# Engineering an antibody Fv against a ribbon-helix-helix protein

The target was a ribbon-helix-helix domain-containing protein from Alphaproteobacteria.

Target sequence: MNARPRKRSLTLKGHRTSVSLEDAFWTEFQRIAAARGSSVNDLAAEVDAARGLSSGLASAIRVFVLDEVKAGR

Starting Fv, numbered sequentially along each chain: VH: QVQLVESGPEMRKPGESLKISCKTSGYTSTYQRIAWVRQLPGKGLQWMGIIPLLINKARYHPSVQGHVTMSTDSSLTTAYLQWSSLKASDTGIYYCARIKIPGGYGIILDSWGQGTLVTVSS VL: DIQLTQSPDSLAVSLGERATINCKSSQSFDPEKYFLSVRAWYQHKSGQPPKLLFFWFPGFVSGVSDRFSGSGSGTDFTLTIDNLQAEDVALYYCQHQFEGKFNFGQGTKLEIK

All structures and binding outcomes here were computed, and none was tested by experiment.

## The heavy-chain loops

The first design, heavy Y31F, was predicted to bind worse than the starting sequence, which remained the parent. Heavy Tyr31 in CDR-H1 had rested against target Glu46, Val47, Ala50 and Phe64. Only a hydroxyl was removed, but the variant could not be placed reliably, so the loss went unexplained.

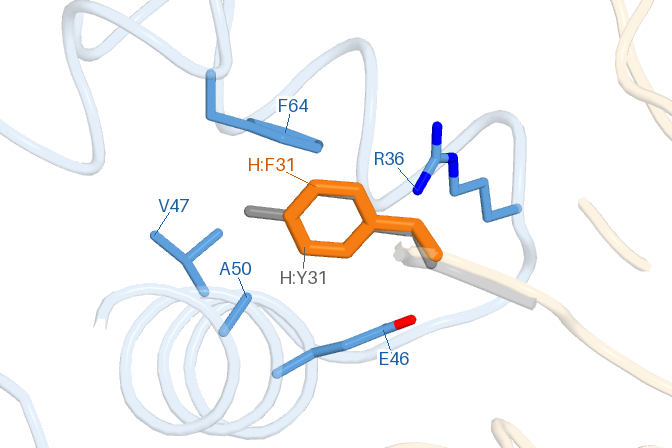
Heavy Y31F, with the old side chain in gray, the new in orange, and target Arg36, Glu46, Val47, Ala50 and Phe64 in blue. Only one of the repeated predictions is pictured each time, with dashes for its possible hydrogen bonds; the discussion ignores those that don't recur across predictions.

For heavy Y105G, the prediction was greatly enhanced binding, and this design became the parent sequence. The CDR-H3 tyrosine had made no lasting contact, and the glycine only grazed target Gly72 and Arg73. Less bulk or a more flexible backbone may have let the loop settle beside the target's C-terminus.

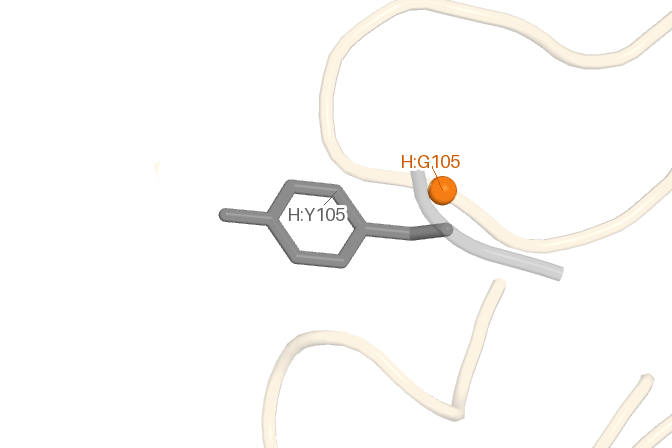
Heavy Y105G, with no target residue near enough to be drawn.

Carrying heavy R59W, the Fv was probably a much weaker binder than the parent sequence. Heavy Arg59 in CDR-H2 had hydrogen-bonded to the backbone of target Gly37, a bond that a rigid indole might struggle to reproduce. No dependable binding mode emerged.

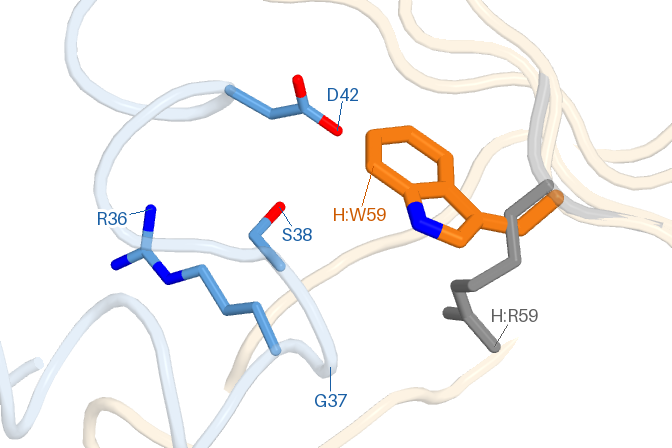
Heavy R59W overlaid on the parent's pose, near target Arg36, Gly37, Ser38 and Asp42.

Once heavy R33E/G104Q/G106W and light E99N were introduced, predicted binding became far weaker, with no settled pose. Heavy Arg33 had formed a salt bridge with target Glu46, and heavy Gly104 a backbone hydrogen bond with target Gly72, while the other positions made only glancing contact. Glutamate would be expected to repel target Glu46, although its effect was not isolated.

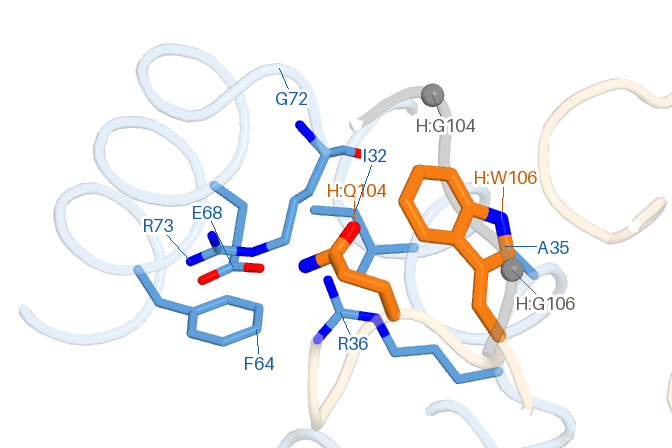
Heavy G104Q/G106W overlaid on the parent's pose, with target residues including Ala35, Arg36 and Gly72.

According to the model, heavy G106L weakened the interface. Glycine had brushed target Ala35, whereas leucine found no stable partner and the pose shifted. Heavy Pro102 now met target Ala71, and the heavy Gly104 backbone bonded to target Glu68. However, heavy Arg33 lost its salt bridge to target Glu46, heavy Pro52 left that same residue, and heavy Ile101 left target Arg36. The new contacts apparently did not repay those losses.

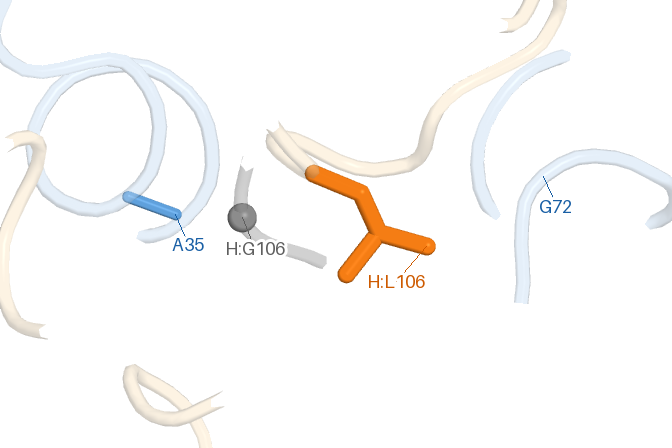
Heavy G106L beside target Ala35 and Gly72.

## The light-chain edge and CDR-H2

With light F35N, the complex was predicted to form about as readily, and the parent sequence was kept. The CDR-L1 phenylalanine had leaned on target Arg31, while asparagine only skimmed target Arg31 and Ala35. The ring therefore seemed to contribute little.

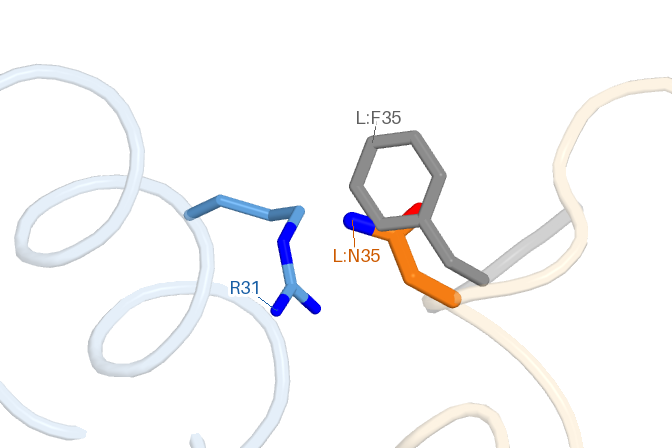
Light F35N beside target Arg31.

The heavy R59G design was predicted to bind far worse and had no reliable placement. It removed the side chain that bonded to the backbone of target Gly37. Since both tryptophan and glycine fared badly here, arginine's reach and polar tip probably mattered more than size alone.

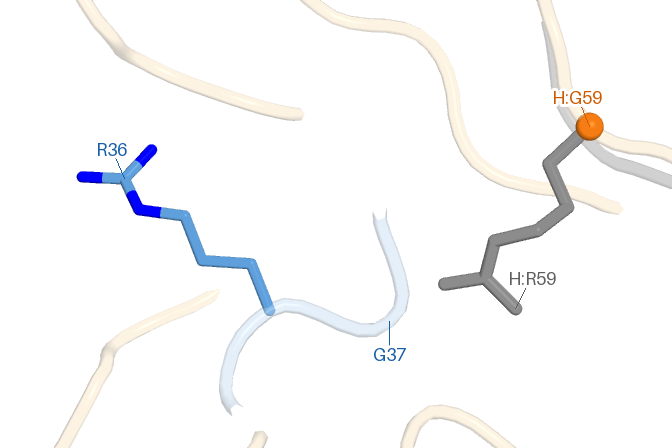
Heavy R59G beside target Arg36 and Gly37.

For heavy Y31N/G106P with light F35Y/L36Y, the prediction was sharply reduced binding, without a well-defined complex. Asparagine removed the heavy-chain ring lying against target Val47, Ala50 and Phe64, and proline may have constrained CDR-H3 near target Ala35. The replaced light-chain residues had contacted target Arg31 and Ala35. No single mutation could be blamed.

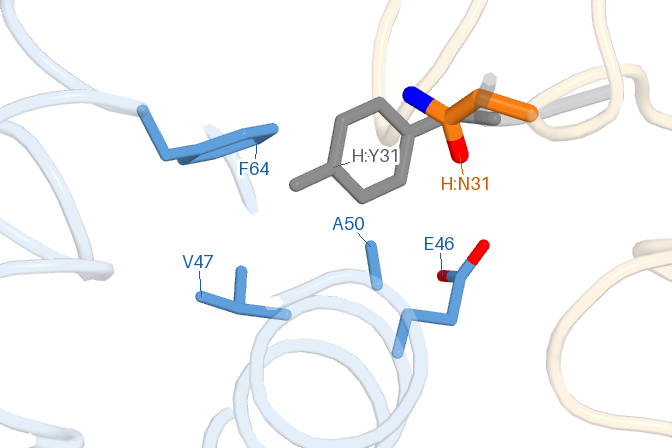
Heavy Y31N overlaid on the parent's pose, near target Glu46, Val47, Ala50 and Phe64.

Carrying heavy L54G and light K33N/F60R/E99A, the Fv was probably a far weaker binder, and its position became uncertain. Heavy Leu54 had covered target Ala49 and Ala50. Light Glu99 had only skirted target Ala34 through Gly37, and light Lys33 and Phe60 had no persistent contacts. Lost leucine packing was thus a plausible but unproven cause.

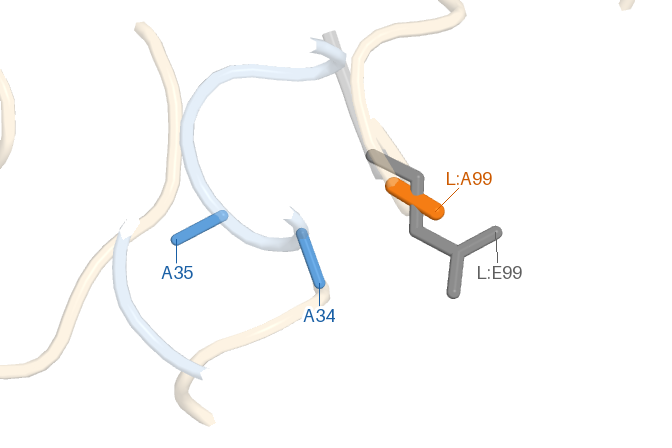
Light E99A beside target Ala34 and Ala35.

## CDR-H3, CDR-H1 and neighboring loops

Once heavy G103S was introduced, the Fv became a tighter binder in the model, and the mutation joined heavy Y105G in the parent sequence. Serine, like glycine, only grazed target Ala71 and Gly72, so the contacts did not explain the gain.

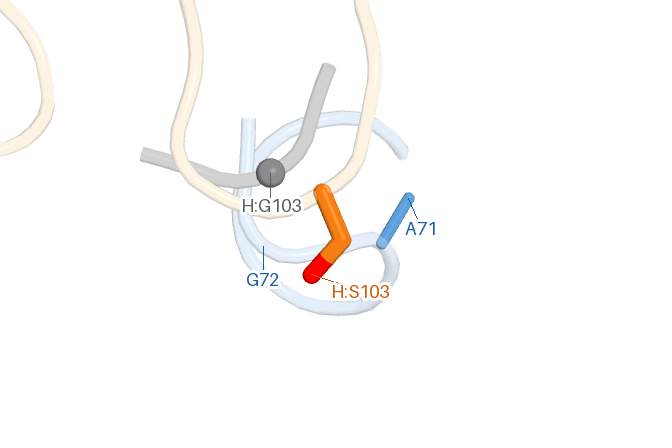
Heavy G103S beside target Ala71 and Gly72.

The model indicated that heavy S29Y/Y31F/P52I/I107L strengthened the interface, and all four mutations were carried forward. Heavy Ser29 had lacked a steady partner, whereas tyrosine hydrogen-bonded to target Arg36, Glu68 and Arg73 and lay against the latter two. Heavy Leu107 pressed against target Arg36, which isoleucine had scarcely reached. Heavy Ile52 preserved the contact with target Glu46, and heavy Phe31 kept the tyrosine's partners.

Elsewhere, heavy Arg33 gained packing against target Arg36 and hydrogen bonds to its backbone and to target Ser38. Heavy Thr30 lost contact with target Ala50, and heavy Arg59 lost a bond to the target Arg36 backbone. Heavy Y31F had been unfavorable alone, so its cost was presumably outweighed or absent in this setting.

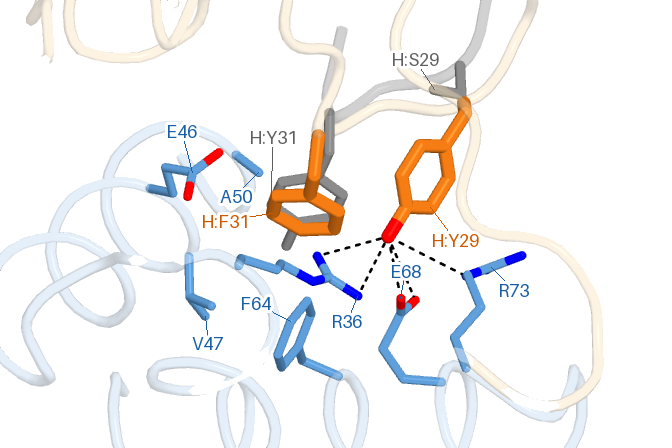
Heavy S29Y/Y31F, with target residues including Arg36, Val47, Phe64, Glu68 and Arg73.

With heavy G104N, the complex was expected to form about as readily, and the mutation was not retained. The hydrogen bond to target Gly72 survived, as befits a bond between backbones, although light Leu36 lost contact with target Ala35.

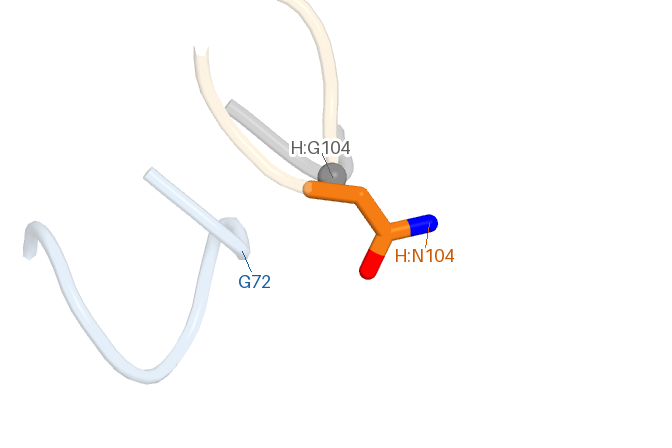
Heavy G104N beside target Gly72.

The heavy F31L/R33Y/L54F/G104W design was predicted to bind far worse and yielded no trustworthy pose. Tyrosine could not reproduce the salt bridge from heavy Arg33 to target Glu46. The other mutations removed the ring facing target Phe64 and added bulk near target Ala49 and Gly72, and any of these could have contributed.

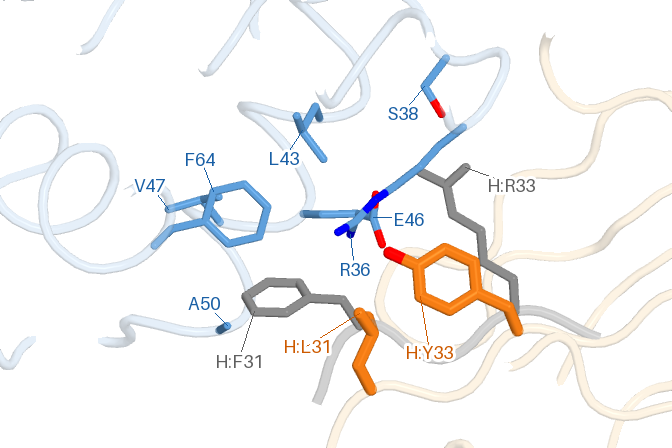
Heavy F31L/R33Y overlaid on the parent's pose, with target residues including Arg36, Ser38, Glu46 and Phe64.

For heavy Y29D, the prediction was reduced binding. Aspartate kept none of the tyrosine's contacts with target Arg36, Glu68 and Arg73. Heavy Gly105 also lost its backbone bond to target Gly72, and light Phe35 replaced light Leu36 against target Ala35. Neither serine nor aspartate engaged the target steadily, suggesting that tyrosine's reach and ring mattered.

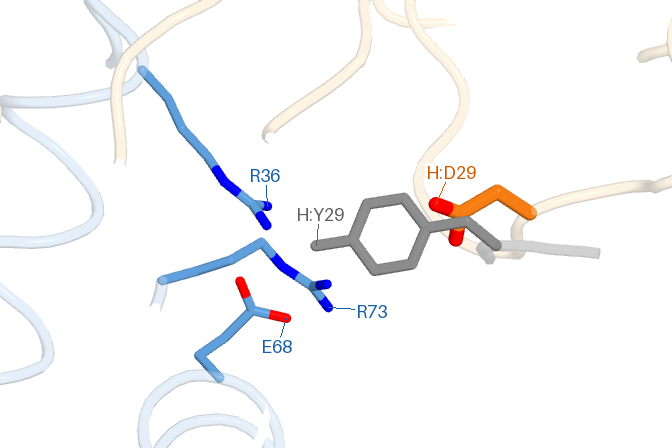
Heavy Y29D beside target Arg36, Glu68 and Arg73.

Carrying heavy R33Y/L54K/I101F/G104Y, the Fv was probably much weaker in binding than the parent sequence, and its placement was unresolved. Again the arginine paired with target Glu46 was gone. Lysine also put a charge where heavy Leu54 had met target Glu46 and Ala49, while rings replaced heavy Ile101, against target Arg36 and Arg73, and heavy Gly104, beside target Gly72. Their effects could not be separated.

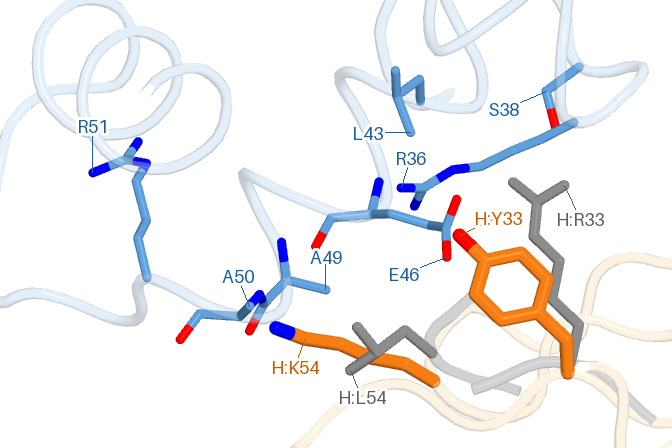
Heavy R33Y/L54K overlaid on the parent's pose, with target residues including Arg36, Ser38, Glu46 and Ala49.

Once light F35Y was introduced, predicted binding became neither tighter nor weaker, and the parent sequence stood. Tyrosine rested on target Arg31 as phenylalanine had, while light Leu36 slipped off target Ala35. As with asparagine, the position appeared tolerant.

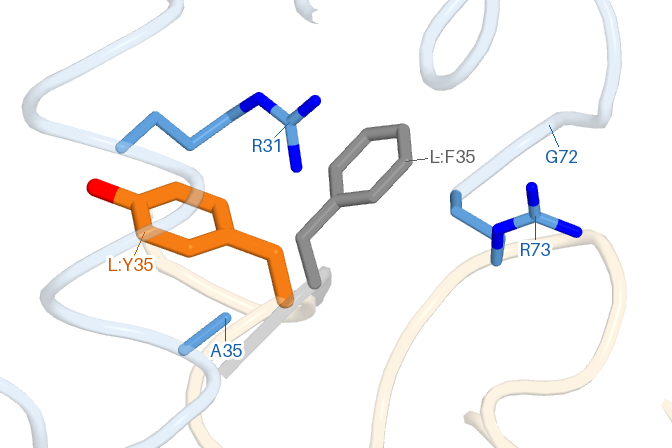
Light F35Y with target Arg31, Ala35, Gly72 and Arg73.

## The interface as a whole

The best design carried heavy S29Y/Y31F/P52I/G103S/Y105G/I107L and an unchanged light chain. Its interface was modelled with confidence, and it was predicted to bind far better than the starting Fv.

Final sequence: VH: QVQLVESGPEMRKPGESLKISCKTSGYTYTFQRIAWVRQLPGKGLQWMGIIILLINKARYHPSVQGHVTMSTDSSLTTAYLQWSSLKASDTGIYYCARIKIPSGGGLILDSWGQGTLVTVSS VL: DIQLTQSPDSLAVSLGERATINCKSSQSFDPEKYFLSVRAWYQHKSGQPPKLLFFWFPGFVSGVSDRFSGSGSGTDFTLTIDNLQAEDVALYYCQHQFEGKFNFGQGTKLEIK

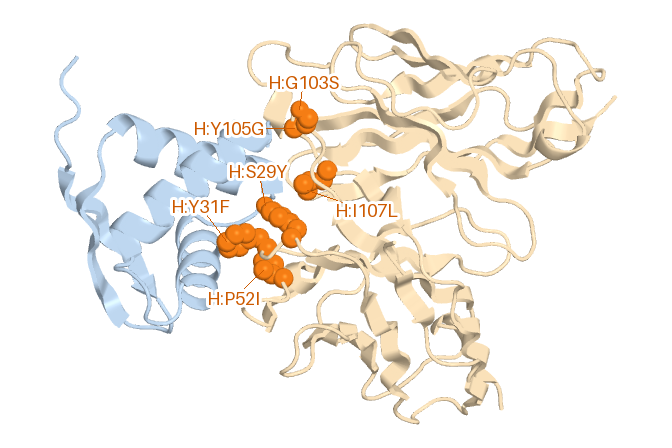
The final complex, with the target in pale blue, the binder in pale orange and the mutated side chains as orange spheres.

The predictions favored an interface carried by the heavy chain. Its polar anchors were heavy Tyr29, reaching target Arg36, Glu68 and Arg73, and heavy Arg59, bonded to the target Gly37 backbone. Positive side chains at heavy 33 and 57 paired with target Glu46 and Asp42, respectively, although neither was mutated alone. An aromatic ring at heavy 31 and aliphatic residues at heavy 52, 54 and 55 covered the helix around target Glu46, while heavy Ile101 and Leu107 lay against target Arg36.

In CDR-H3, the predictions favored small residues: serine at heavy 103, glycine at 105 and 106, and glycine or asparagine at 104. Light 35 tolerated both substitutions tried. The changes to avoid were replacing heavy Arg59, putting aspartate at heavy 29 and placing bulky residues at heavy 105 or 106. Losing heavy Arg33, heavy Leu54 or the ring at heavy 31 also looked unfavorable, though only on the evidence of combined mutations.